# Design review: a minibinder for a Stephania cephalantha F-box/LRR-repeat protein

A glycine lies in the middle of the binding site on this F-box/LRR-repeat protein from Stephania cephalantha. Having no side chain, it leaves room among the leucines and valines of its helix, and the starting design, a 63-residue minibinder, lays phenylalanine against it.

Target sequence, possibly one domain of the protein: MSCLRSINLSRSRFLSHTGLSNLVVNCQYLVEIDLSGVTKLTDLGALAISKASNLEKLWLAVCRLITDVGIGYIADGCRKLKLIDLRWCLGVGDLGVGLIAVKCEEIRSLYLSYVNVSLIFAQTLSLSC

Starting binder: MEVFADPKNGILTLQTKEGIQKIDLKKQRKKYKEWSKDRKGFSEKGLPEFRGFFEKFLKEQAQ

Predicted complex (target, then binder):
Amino acid sequence: MSCLRSINLSRSRFLSHTGLSNLVVNCQYLVEIDLSGVTKLTDLGALAISKASNLEKLWLAVCRLITDVGIGYIADGCRKLKLIDLRWCLGVGDLGVGLIAVKCEEIRSLYLSYVNVSLIFAQTLSLSC
Amino acid sequence: MEVFADPKNGILTLQTKEGIQKIDLKKQRKKYKEWSKDRKGFSEKGLPEFRGFFEKFLKEQAQ
């Protein structure tokens, strides 16, 4: 248990934020967590994930209840993050993406399909040369 | 939309329908660190303040 570096919890129907918190506390070496399709995962679950300070890769596809607040918790706690998958996270927008960009200085890959990124964010970044 | 970063150079690369676009985060991360040094981490109550900072950040990138 304490040596666990990678865990796949995708589509788990009964995962609670308390259970996730206990998992993270007991698995201090976690580097990768897949929570894709855990559709009832909330910002409290994101707070639990934020305690995985060695986390490098996080999949949250289709976690529709997570908001910019939850992403802020993750960005603050998971400073080694290199990959985050936010596809179909309909509650996440510019602020969550911005928090990852400024706080996760090792970030390499962000998957943002169907994230609520505003046209202002996209146009500003595009610099219509 | 996929966003890729080069952490060594602090460059975000966006793959959009209109082409590849790059954003230099080094200056903005420095400004964020200065802006945030007295705020002791993220909180939900601090999100409106971060919105103001981030909107200024976006306007500076457009220049």

The glycine is the target's Gly98. The binder's two helices cover it and the surrounding helical face, while the binder's N-terminal segment runs along the target from Ile107 to Leu112. All structures and binding outcomes here are computed, not measured. Each variant makes one change to the reference, the best design up to that point.

## Lys59 to Arg

Changing the binder's Lys59 to Arg leaves predicted binding about the same. Neither side chain makes a lasting contact with the target from this position in the second helix, and the positive charge is preserved. The starting design remains the reference.

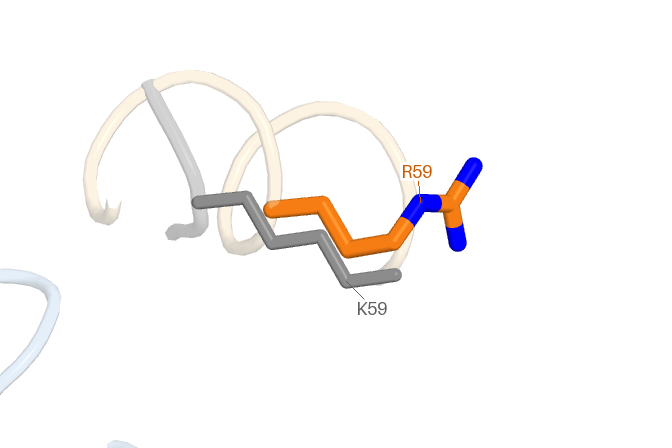
Lys59 to Arg, with the old side chain gray and the new one orange; target residues, blue in these close-ups, are too distant to appear here. Here and below, any dashes link polar atoms that lie close in one sampled model; a bond that most other predictions lack is treated as absent in the text.

## Glu18 to Lys

With Glu18 changed to Lys, the variant ranks level with the reference. This binder loop residue engages the target in neither form, which probably explains why reversing its charge matters so little. Glu18 stays.

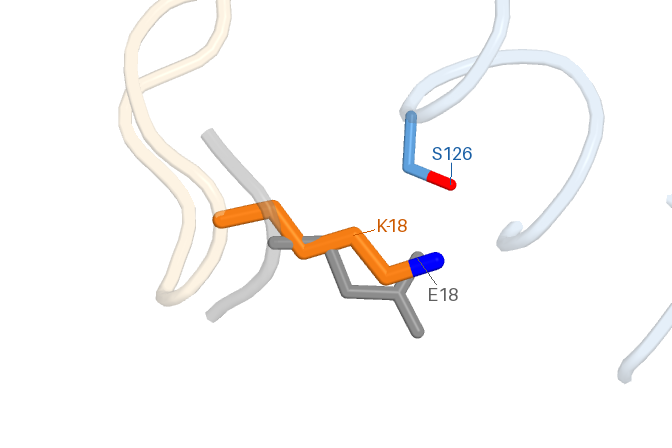
Glu18 to Lys, shown with the target's Ser126.

## Glu44 to Pro

The calculation is indifferent to changing Glu44 to Pro. In the binder's second helix, the glutamate rests against the target's Val69, and the proline ring touches both Val69 and Tyr73. Elsewhere, the binder's Met1 gains a backbone hydrogen bond with the target's Ser113, while its Leu25 leaves the target's Ala101. These exchanges bring no net gain, and the change is not kept.

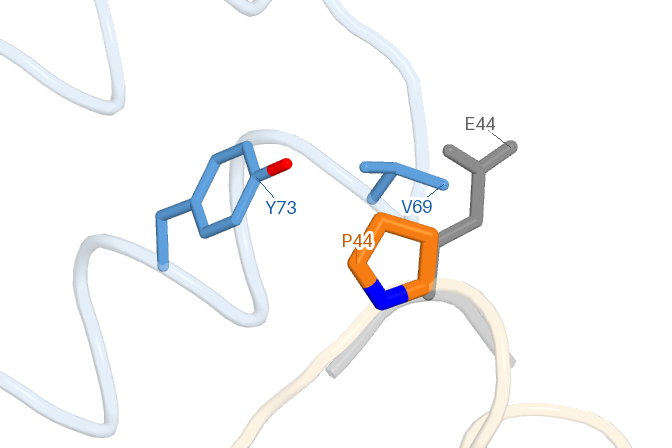
Glu44 to Pro, beside the target's Val69 and Tyr73.

## Gln28 to Leu

Gln28 to Leu is predicted to strengthen binding greatly. The glutamine, in the binder's first helix, has no stable partner on the target, whereas leucine meets the target's Val102. The binder also repositions, and its Leu14, Leu25 and Arg29 lose contact with the target's Leu125, Ala101 and Val102, respectively.

The likely benefit is that a nonpolar side chain now helps shield the valine from water, although the new placement may contribute too. This variant becomes the reference.

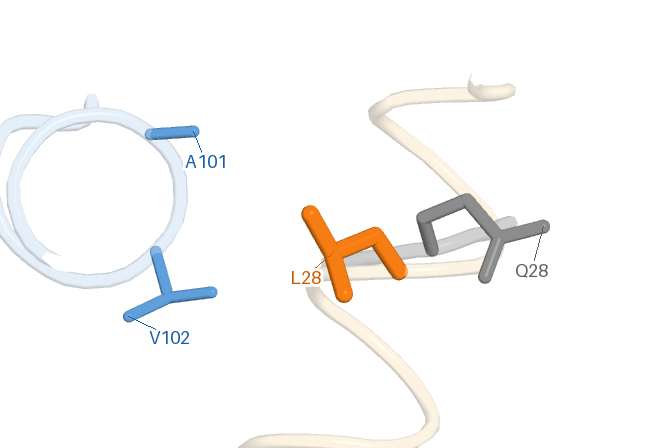
Gln28 to Leu, with the target's Ala101 and Val102.

## Lys17 to Glu

Predicted binding is essentially unchanged when Lys17 becomes Glu. This loop position stays clear of the target with either charge. The binder moves, bringing its Phe4 against the target's Tyr111 and its Ala5 against Ile107, while its Arg29 adds a hydrogen bond to the backbone of the target's Cys104. The extra contacts do not lift the ranking, so Lys17 is retained.

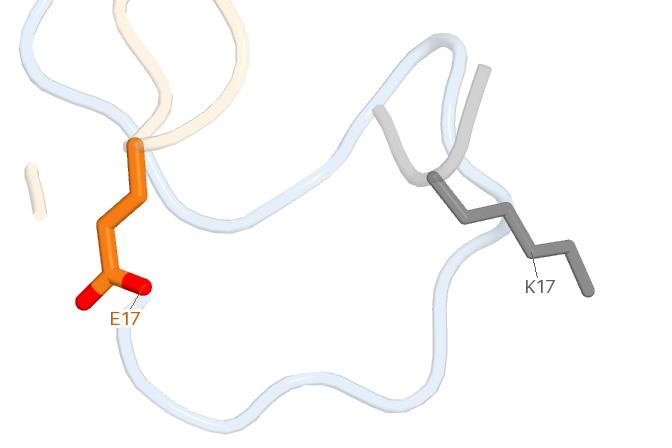
Lys17 to Glu, with the old binder overlaid on the new pose and no target residue near enough to draw.

## Leu25 to Lys

Leu25 to Lys is disfavored by the calculation. The leucine, in the binder's first helix, only grazes the target's Ala101, and the lysine has similarly faint contact with Ile107. The binder settles differently, and the salt bridge from its Lys33 to the target's Glu105 disappears. A charge beside these nonpolar residues may disturb the seating of the helix, so that the cost appears at another position. Leu25 stays.

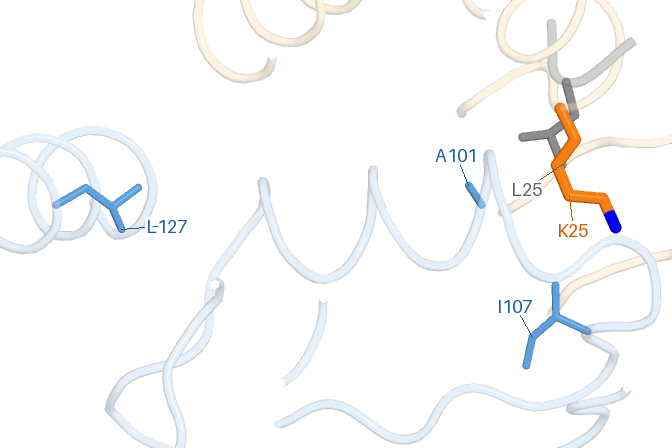
Leu25 to Lys, near the target's Ala101, Ile107 and Leu127.

## Gln21 to Val

Changing Gln21 to Val gives stronger predicted binding. In the reference, this glutamine on the binder's third strand holds no consistent contact, while valine lies against the target's Leu119. As the binder adjusts its position, its Leu58 meets the target's Phe121 and the backbone of its Met1 hydrogen-bonds to the target's Ser113.

Valine is well suited to strands and offers a greasy surface to a greasy neighbor, and either property could help. Val21 joins Leu28 in the reference.

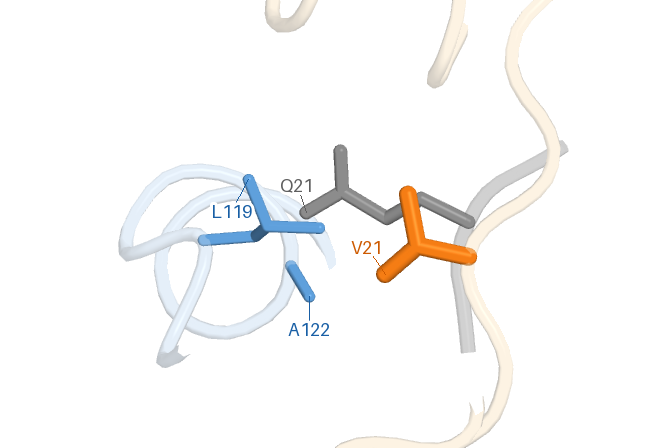
Val21 in place of Gln, with the old binder overlaid on the new pose and the target's Leu119 and Ala122 drawn.

## Arg29 to Glu

Arg29 to Glu is predicted to weaken binding sharply. From the binder's first helix, the arginine donates hydrogen bonds to the target's backbone at Ala101 and Cys104 and lies alongside Glu105. Glutamate cannot donate those bonds, and it puts a negative charge close to that of Glu105.

Lost bonding and repulsion probably both count. New contacts from the binder's Glu18 and Leu58 to the target's Leu125 and Ile120 do not make up the loss, and Arg29 is kept.

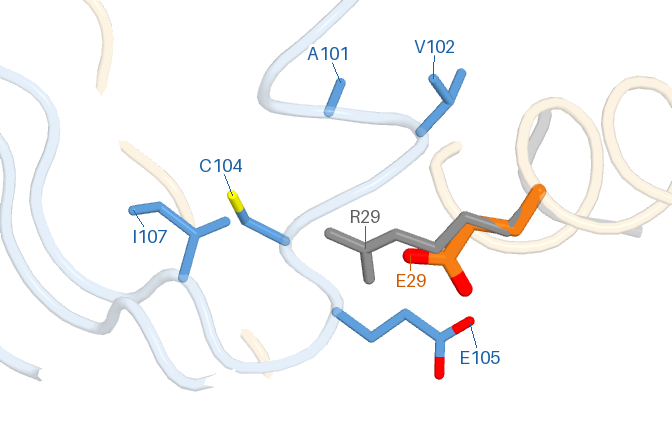
Arg29 to Glu, among the target's Ala101, Val102, Cys104, Glu105 and Ile107.

## Phe54 to Thr

The variant with Phe54 changed to Thr ranks lower. The phenylalanine extends from the binder's second helix onto the target's Gly98, but threonine only brushes Leu95. The binder's Met1 and Phe4 also lose their contacts with the target's Ser113 and Arg108. A short, partly polar side chain seems unable to fill the space over the glycine. The reference keeps Phe54.

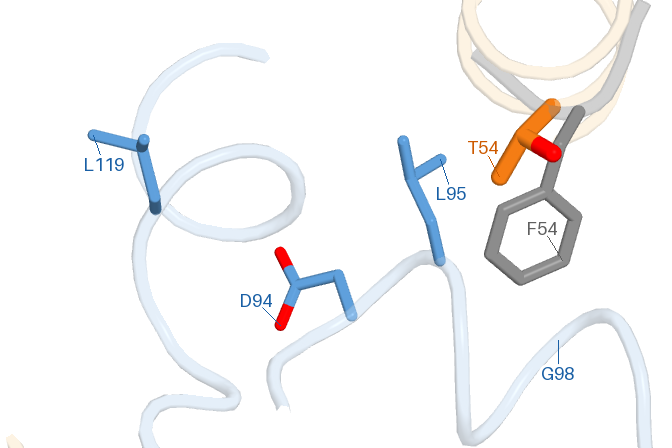
Phe54 to Thr, with the target's Asp94, Leu95, Gly98 and Leu119.

## Leu12 to Glu

Predicted binding is weaker with Leu12 changed to Glu. The leucine, on the binder's second strand, makes marginal contact with the target's Val97, and glutamate keeps none. The binder's Phe54 picks up the target's Asp94, while its Phe4 loses Arg108.

These small differences hardly explain the result. A charge may be costly so near a nonpolar surface, or the leucine may support the binder's own fold. The change is dropped.

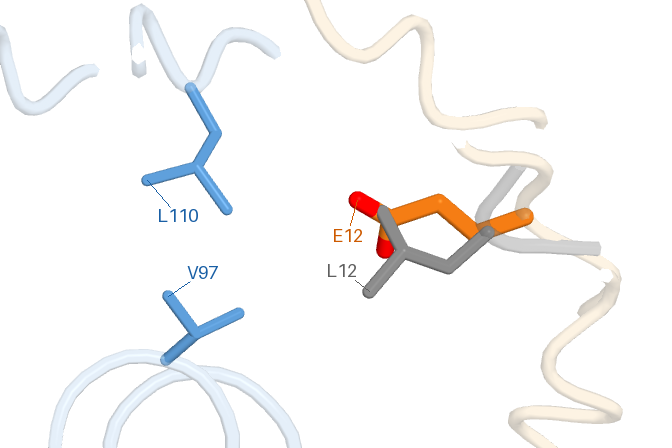
Leu12 to Glu, shown with the target's Val97 and Leu110.

## Thr16 to Ser

Thr16 to Ser is favored by the calculation. Threonine, on the binder's second strand, touches the target's Leu119, whereas serine sits against Phe121 in a rearranged complex. The binder's Met1 also reaches Phe121 and forms a backbone hydrogen bond with the target's Tyr114, and its Val3 replaces Met1 in bonding to the target's Ser113. The binder's Phe4 and Leu58 lose the target's Arg108 and Phe121, respectively.

Removing a methyl group may make room for this arrangement, though the contacts do not single out a cause. Ser16 is carried forward with Val21 and Leu28.

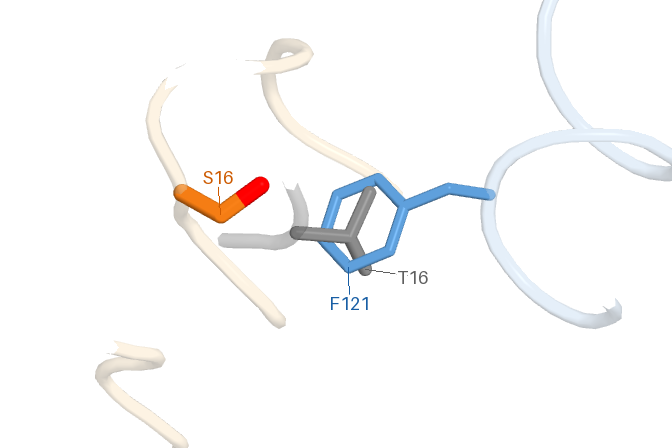
Thr16 to Ser beside the target's Phe121, with the old binder overlaid on the new pose.

## Tyr32 to Leu

Changing Tyr32 to Leu ranks far lower. In the binder's first helix, the tyrosine covers the target's Val102 and hydrogen-bonds to Lys103. With leucine, the calculation finds no reliable placement for the binder, so there are no new contacts to interpret. Leucine lacks both the broad ring and the hydroxyl, and this variant cannot tell which matters more. Tyr32 remains.

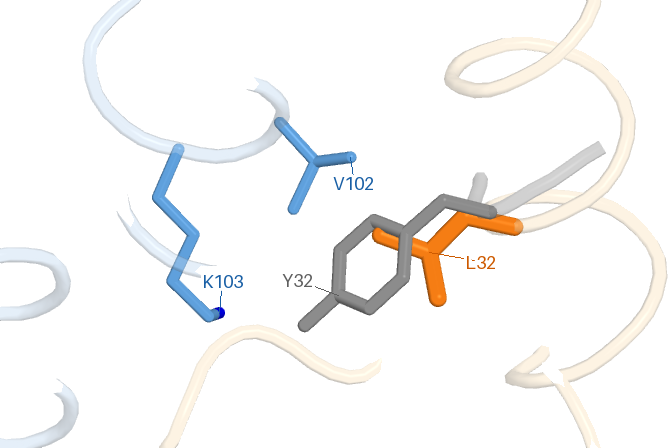
Tyr32 to Leu, with the target's Val102 and Lys103.

## Pro7 to Lys

Pro7 to Lys makes no clear difference to predicted binding. The proline, in a binder loop, touches the target's Ile107 and Arg108. Lysine keeps the Arg108 contact and adds a backbone hydrogen bond to it, plausibly using the amide hydrogen that proline lacks.

The binder's Val3 gains backbone bonds to the target's Leu112 and Ser113 but leaves Val117, and its Ala5 leaves Leu112. Added hydrogen bonding appears to be offset by lost packing, and the reference stands.

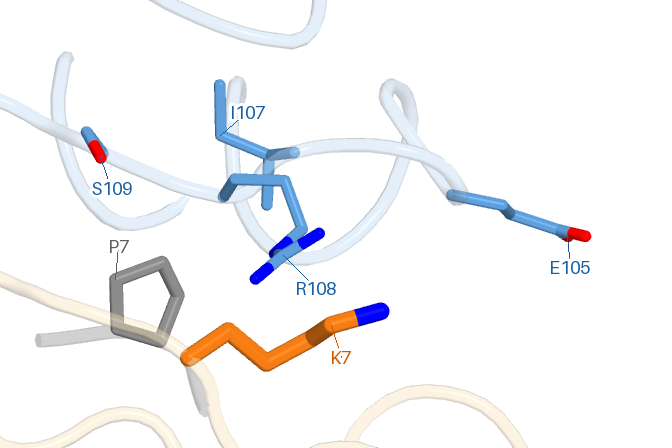
Pro7 to Lys, near the target's Glu105, Ile107, Arg108 and Ser109.

## Ala5 to Tyr

Ala5 to Tyr is predicted to weaken binding. The alanine, on the binder's first strand, nestles against the target's Leu110 and Leu112, while tyrosine lies against Ile107 and Arg108 instead. The binder's Met1 and Val3 lose their hydrogen bonds to the target's Tyr114 and Ser113, though Met1 finds new nonpolar contacts. The ring is probably too large for the alanine's place and displaces the N-terminal segment. Ala5 is retained.

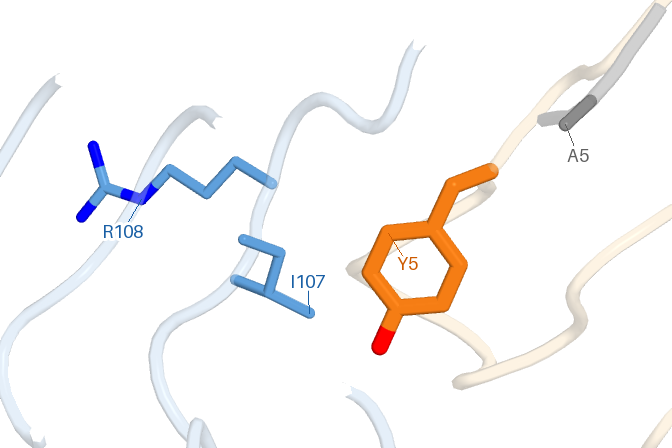
Ala5 to Tyr, with the old binder overlaid on the new pose and the target's Ile107 and Arg108 drawn.

## Phe54 to Asn

Predicted binding is much weaker when Phe54 becomes Asn. In the current reference the ring contacts the target's Gly98 and Ile120, and the asparagine variant yields no trustworthy model of the complex. Like the threonine result, this suggests that a small polar side chain is a poor match for this largely nonpolar patch. Phe54 stays.

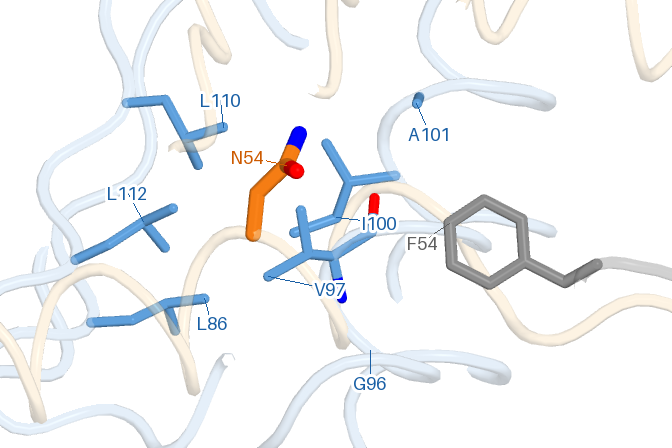
The Phe54 to Asn variant overlaid on the reference pose, with target residues including Val97, Ile100, Ala101 and Leu110.

## Phe54 to Leu

Phe54 to Leu ranks about even with the reference. In place of the ring's contacts with the target's Gly98 and Ile120, leucine makes light contact with Asp94, Leu95 and Gly98, and the binder's Val3 loses the target's Val117. Taken with threonine and asparagine, this suggests that the position needs nonpolar bulk but not necessarily an aromatic ring. With no gain, the reference keeps phenylalanine.

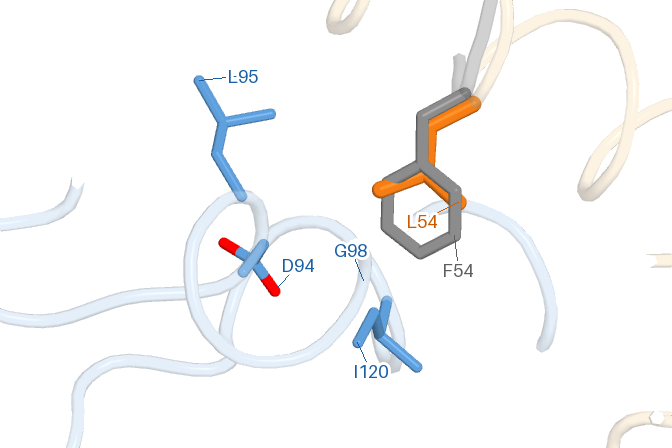
Phe54 to Leu, with the target's Asp94, Leu95, Gly98 and Ile120.

## Glu18 to Lys, on the current reference

Glu18 to Lys again leaves predicted binding about where it was. This loop position now touches the target's Phe121, and it does so with either side chain, so the contact seems insensitive to the sign of the charge. The binder's Leu58 gains the target's Leu119, while its Val3 loses Val117 and its Arg29 loses the bond to Cys104. The change is not adopted.

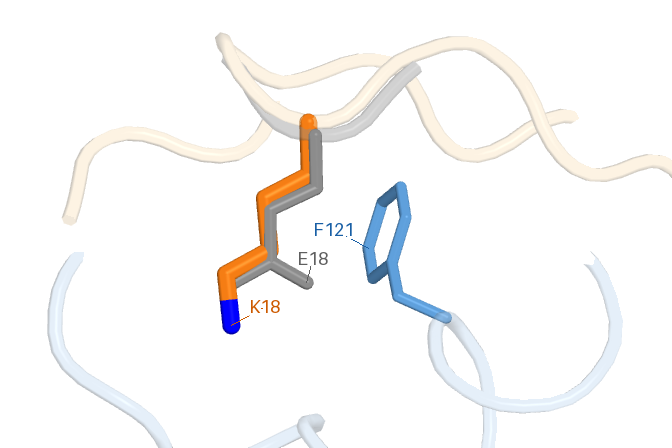
Glu18 to Lys, against the target's Phe121.

## The final design

The best design carries three changes: Thr16 to Ser, Gln21 to Val and Gln28 to Leu. It ranks far above the starting design, and its interface is predicted with confidence.

Final binder: MEVFADPKNGILTLQSKEGIVKIDLKKLRKKYKEWSKDRKGFSEKGLPEFRGFFEKFLKEQAQ

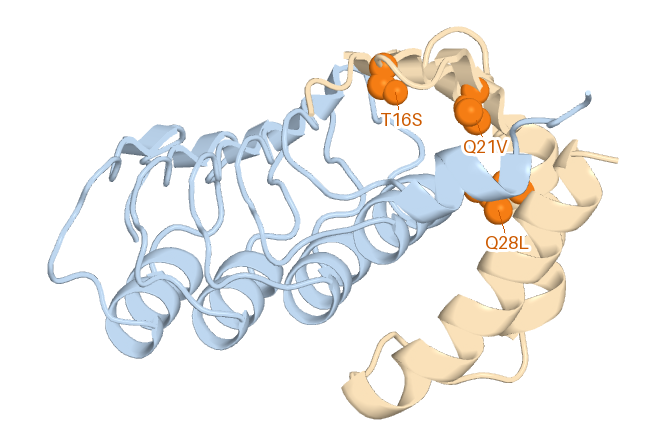
The final complex, with the target pale blue, the binder pale orange and the side chains that differ from the start as orange spheres.

## What the target wants from a binder

The predictions favor nonpolar cover for the target's helical face. Binder position 54, over Gly98, does best with Phe or Leu, and Leu28 beside the target's Val102 gives the largest predicted gain. The binder's Phe42, Leu47 and Phe50 extend this cover toward the target's Val69, Tyr73, Leu95 and Leu99, although no variant tests them.

At the edge of that face, the calculation favors keeping the binder's Arg29, which bonds to the target's backbone beside Glu105, and its Tyr32, which spans Val102 and Lys103. The binder's Lys33 adds a modelled salt bridge to Glu105.

On the binder's strands, compact side chains are favored: Ala5 against the target's Leu110 and Leu112, Ser16 against Phe121, and Val21, which ends up against Phe121, Thr124 and Leu125.

The predictions argue against an acid at binder position 29, small polar residues at 54, leucine at 32 and a large ring at 5. They also disfavor Glu at 12 and Lys at 25, even though the leucines there make little direct contact. The changes tried at 7, 17, 18, 44 and 59 are tolerated but bring no predicted gain.